Substitutions in a minibinder against the DUF3144 domain-containing protein from Thalassomonas

Target sequence: MSESTSTLQNEAARRKAQLSALVDLTDDFSKFHQECAFLCDAFAAVAQEPECISEETSEGIRHMSYWLKYQAKEYYQRIDDLYQEAYSHNKQAEVLEKVQEKAQEEEAQENNENREDEQH

Starting binder sequence: MSKKVTEEELEELIKLFKELQKEFAKEEPDKEKIKEIANKLIDLVDKIIEKLGEEFAELAKDFYEELKKQL

All structures were computed, and each effect came from comparing predicted interfaces rather than from measurement.

1. Relative to the starting design, L52Y was predicted to bind far worse. L52, in the binder's second helix, had sat among target F29, F32, A72, Y75 and Y76. With tyrosine there, the binder could not be placed reliably on the target. This largely aromatic pocket may have had too little room for a rigid ring with a polar hydroxyl. The starting design was kept.

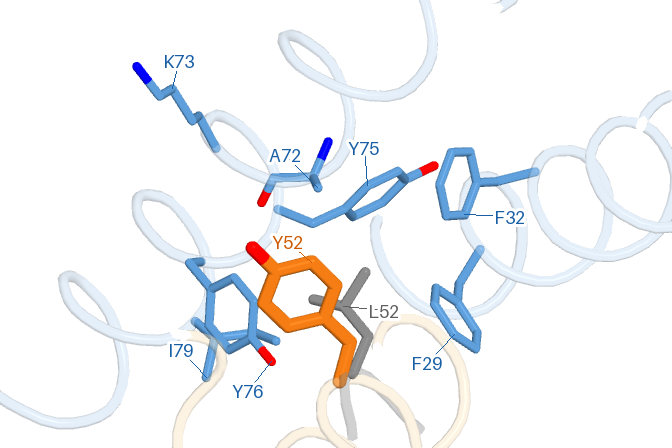
L52Y overlaid on the earlier design's pose near target F29, F32, A72, Y75 and Y76, with the old side chain in gray, the new one in orange and target residues in blue. Each close-up shows one of several predicted models, with close polar atoms joined by dashes; the text goes by what most predictions agree on, which may be fewer bonds.

2. Note on F56V: predicted binding went up. In the second helix, F56 had lain against target L22, L25 and T26, whereas valine met T26 and F29. Binder E55 also lost its contact with target I79. A compact, branched hydrophobic side chain seemed to fit this stretch of target helix better than a large ring. F56V was carried forward.

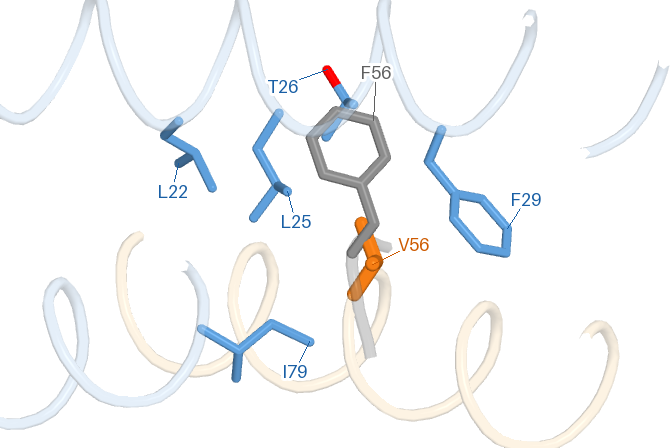
F56V beside target L22, L25, T26 and F29.

3. When the best design so far, now carrying V56, was edited by L52Y, it was predicted to bind the target far less strongly. Leucine had contacted target F29, A72 and Y76, and tyrosine again left no dependable binding arrangement. The smaller side chain one helical turn away had apparently done nothing to accommodate it, and L52 was retained.

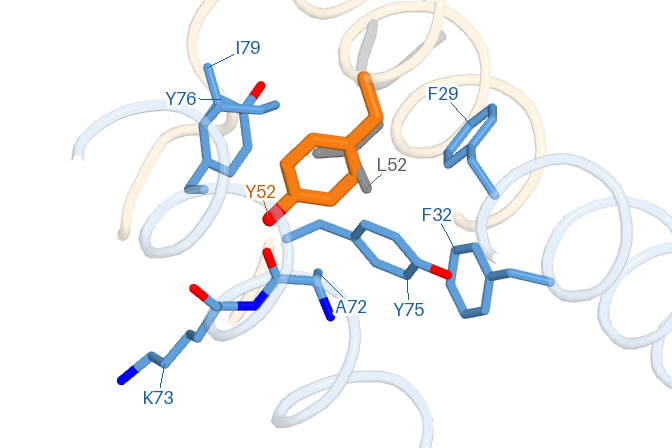
L52Y superimposed on the earlier design's pose, among target F29, F32, A72 and Y76.

4. The binder was changed by L59W, and the predicted result was impaired binding. In the second helix, L59 had nestled against target L22, I79, L82 and Y83. Tryptophan kept those partners and added L25. Binder V56 also reached target L25, while binder I49 lost target F32. The bulky indole may have gained local contact at the expense of fit farther along the helix. Leucine stayed.

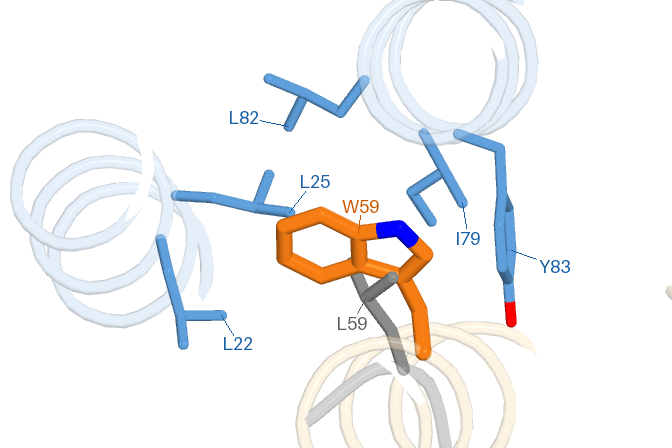
L59W with target L22, L25, I79, L82 and Y83.

5. Relative to the best design so far, E7R was expected to bind far worse. E7, early in the binder's first helix, had formed a salt bridge with target K73, but arginine found no lasting partner. Binder F17 exchanged contact with target F43 for R62, and binder L52 gained target F32. A positive charge facing lysine could have been unfavorable, though its effect could not be separated from these other shifts. E7 was kept.

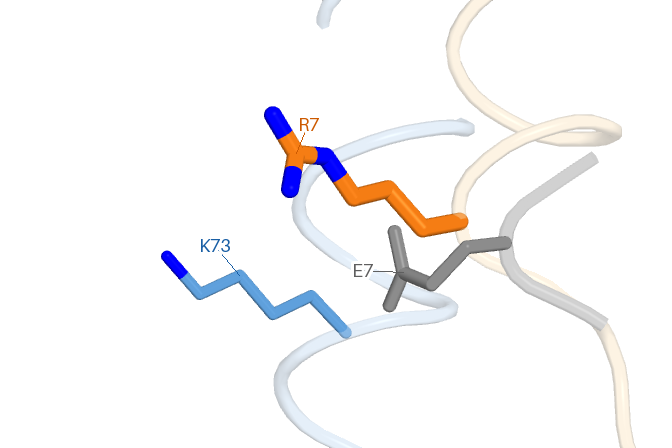
E7R and target K73.

6. Note on L52P: computed binding went down sharply. Leucine had filled the space between target F29, A72 and Y76, and the proline design yielded no trustworthy placement. Proline lacks the backbone NH needed for helical hydrogen bonding and probably disturbed the second helix. Together with the tyrosine designs, this suggested that the pocket needed a nonpolar side chain of about leucine's size on a regular helix. The substitution was dropped.

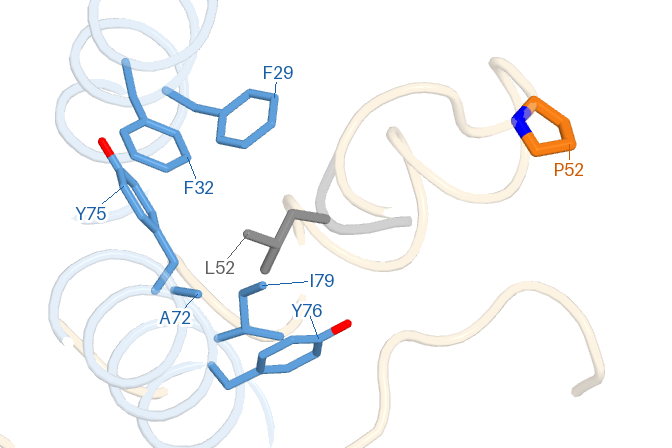
L52P laid over the earlier design's pose, with target F29, F32, A72 and Y76.

7. With the substitution V56E, the binder was predicted to hold the target less strongly. Valine had rested on target T26 and F29. Glutamate touched L25 and T26 and hydrogen-bonded to T26, but left F29. The new bond probably did not repay the cost of bringing a charge onto a mostly nonpolar surface, and V56 remained.

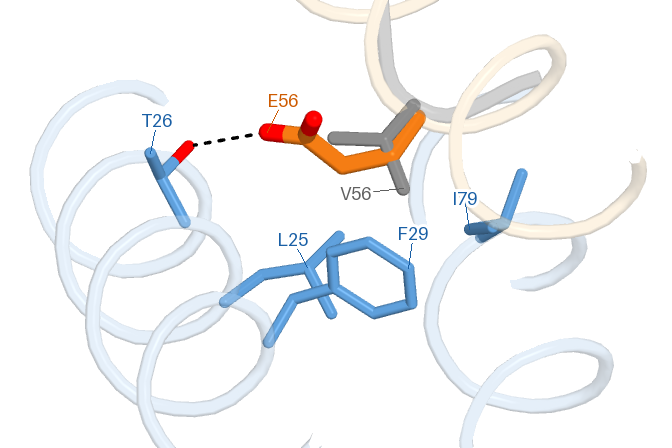
V56E near target L25, T26 and F29.

8. The binder was changed by V56A. What followed was a large impairment of modelled binding. Alanine gave up valine's contacts with target T26 and F29 and only grazed target I79, while binder I49 lost target F32. Shrinking position 56 was therefore not helpful in itself. Valine, which was retained, appeared to offer enough nonpolar bulk to reach the surface without the size of phenylalanine or the charge of glutamate.

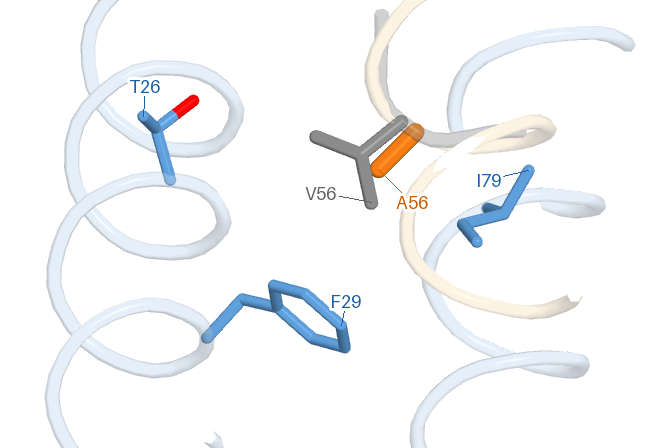
V56A with target T26, F29 and I79.

9. Relative to the best design so far, F17N was predicted to bind better. In the first helix, F17 had contacted target F43, I61, S65 and L68. Asparagine kept only S65, to which it formed a hydrogen bond. Elsewhere, binder L20 gained target V46, binder L52 gained target F32, and binder Q70 gained target R15. A small amide suits a serine hydroxyl, and removing the ring may also have let both helices settle more favorably. F17N was carried forward alongside F56V.

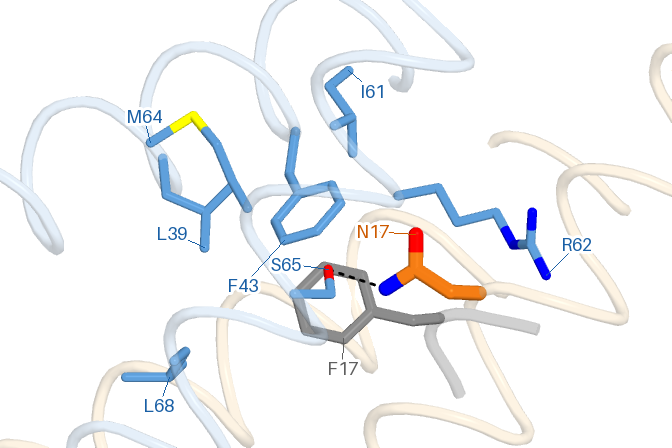
F17N among target F43, I61, S65 and L68.

10. Note on K31N: predicted binding stayed about where it was. K31, near the start of the binder's second helix, had touched target P50 and formed a salt bridge with target E51. Asparagine kept only P50, and binder L52 lost target F32. The ion pair apparently added little, as is common for salt bridges exposed to water. The substitution was not adopted.

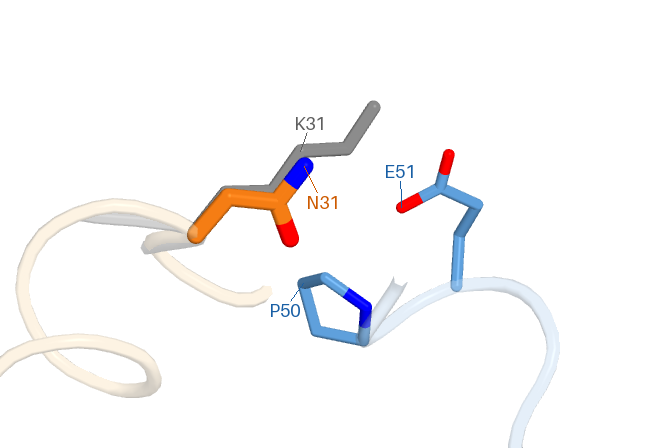
K31N beside target P50 and E51.

11. Edited by A60F, the binder was expected to bind about as strongly as before. A60, in the second helix, had scarcely reached target L22, whereas phenylalanine lay against it. Binder L59 gained target L25, binder L67 gained target Q18, and binder F63 traded target Q18 for Y83. There seemed to be room for a ring here, but the added contacts brought no clear benefit, and alanine was kept.

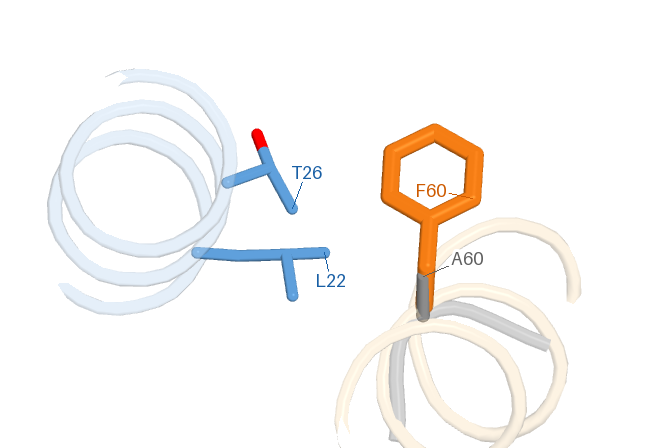
A60F with target L22 and T26.

12. The binder was changed by V5I, with essentially no net effect on predicted binding. In the loop before the first helix, both residues leaned on target Y76 and hydrogen-bonded to it through the backbone. Binder L52 gained target Y75, while binder Q70 lost its packing against target R15. A backbone bond would plausibly be indifferent to a slightly longer side chain. V5 stayed.

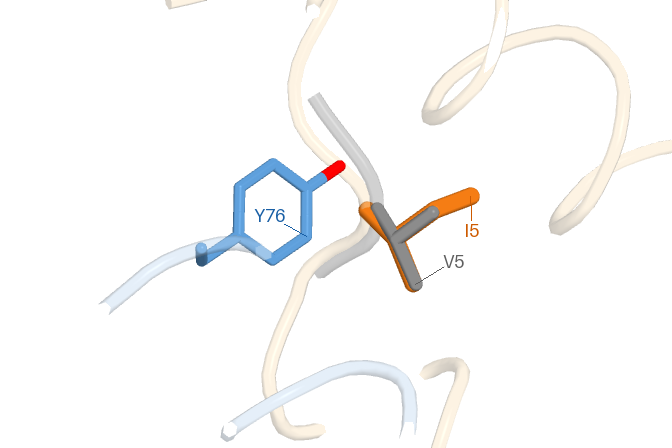
V5I next to target Y76.

13. Relative to the best design so far, L13Y was predicted to bind about the same. At this first-helix position, tyrosine met target S65 and L68 just as leucine had. Binder L20 lost target V46 and binder L52 lost target F32, at no evident cost. This site appeared more accommodating of tyrosine than position 52, but L13 was retained.

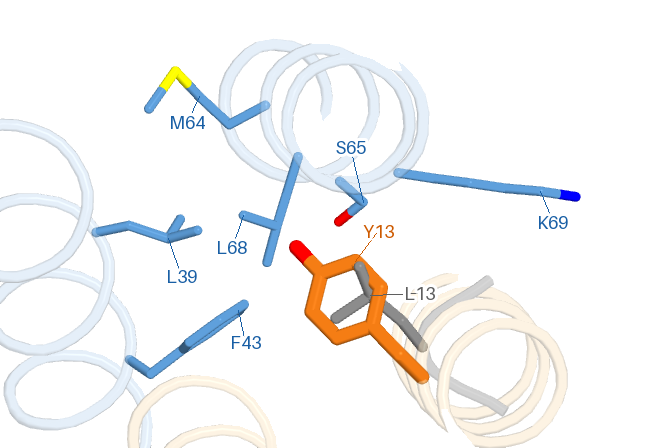
L13Y near target F43, S65, L68 and K69.

14. Note on E7K: modelled binding held roughly steady. Lysine lost the salt bridge to target K73 and made no persistent contact, much as arginine had in design 5. Neither losing that bridge nor reversing the charge could therefore fully explain the earlier large drop. The difference might have lain in arginine itself or in the binder now carrying N17; the contacts did not settle it. E7 remained.

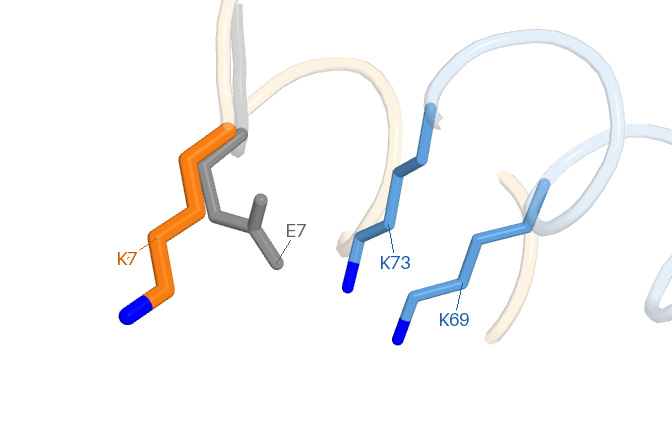
E7K with target K69 and K73.

15. With I34V, the binder was computed to bind about as strongly as the best design so far. I34, in the second helix, had contacted target P50, and valine touched both V46 and P50. Either branched hydrophobic residue seemed adequate for this nonpolar patch. Isoleucine was kept.

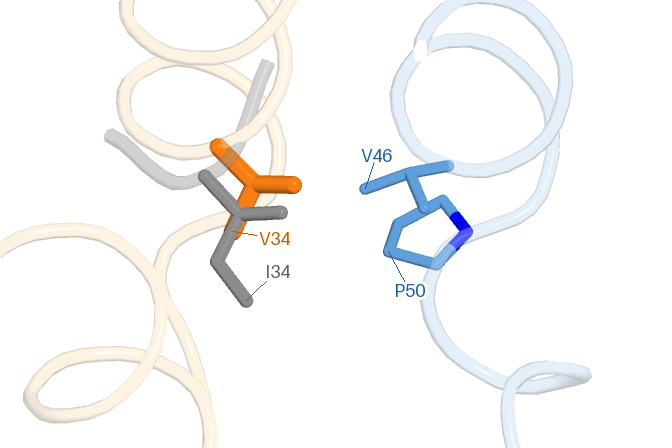
I34V beside target V46 and P50.

16. The binder was changed by N39E, and no appreciable change in binding was predicted. N39, in the second helix, had only brushed target A47, and glutamate had no consistent partner. The position probably lay too far toward the rim of the interface for the added charge to matter. The substitution was set aside.

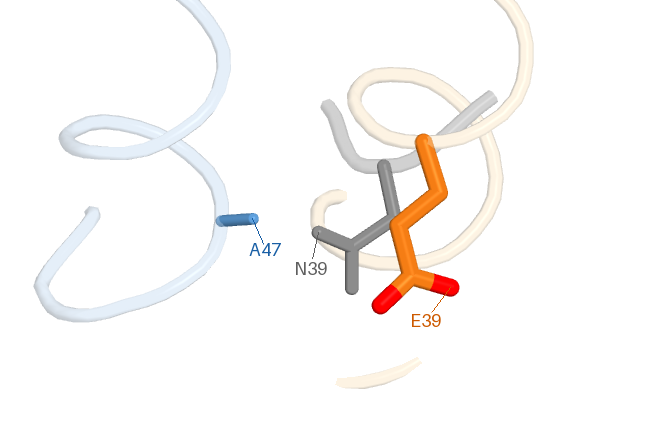
N39E and target A47.

17. Relative to the best design so far, Q70E was expected to bind about equally well. Near the end of the binder's second helix, Q70 had rested against target R15 and hydrogen-bonded to it. Glutamate formed a salt bridge instead. Exchanging one polar interaction for another apparently gained little, perhaps because water competed for both. Q70 stayed.

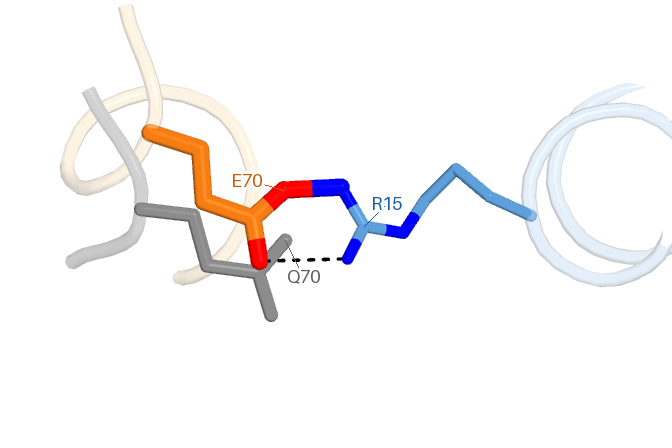
Q70E next to target R15.

The best design overall was design 9, carrying F17N+F56V. It was predicted to bind far better than the starting design, and its interface was modelled with confidence.

Final binder sequence: MSKKVTEEELEELIKLNKELQKEFAKEEPDKEKIKEIANKLIDLVDKIIEKLGEEVAELAKDFYEELKKQL

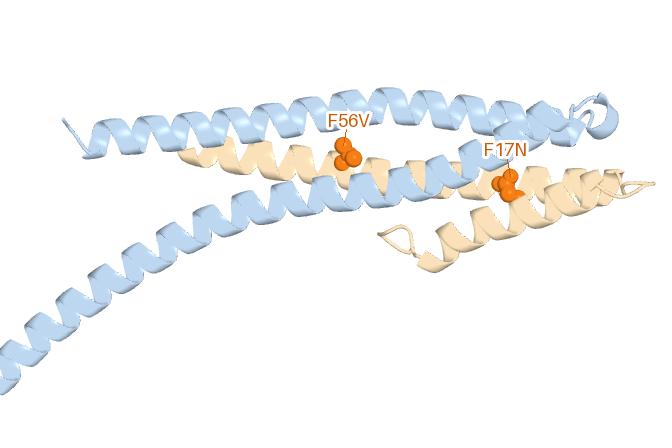
The whole final complex, with the target in pale blue, the binder in pale orange and the side chains changed by F17N+F56V as orange spheres.

Against this target, the predictions favored a long hydrophobic stripe on the binder's second helix, with side chains matched to the space available. They preferred leucine at 52 in the pocket of target F29, F32, A72 and Y76, valine at 56 against target F29, and leucine at 59 among target L22, I79, L82 and Y83. Binder L41, I42, V45, I49 and F63 extended the stripe, though they were never varied. On the first helix, asparagine at 17, hydrogen-bonded to target S65, was favored over phenylalanine.

The predictions argued against tyrosine or proline at binder position 52, phenylalanine, alanine or glutamate at 56, and tryptophan at 59. Glutamate at 7, facing target K73, was the cautious choice, since arginine fared badly even though lysine was tolerated in a later design. The substitutions tried at binder positions 5, 13, 31, 34, 39, 60 and 70 made little difference. Overall, predicted binding responded more to the fit of a few side chains than to extra contacts or an added salt bridge.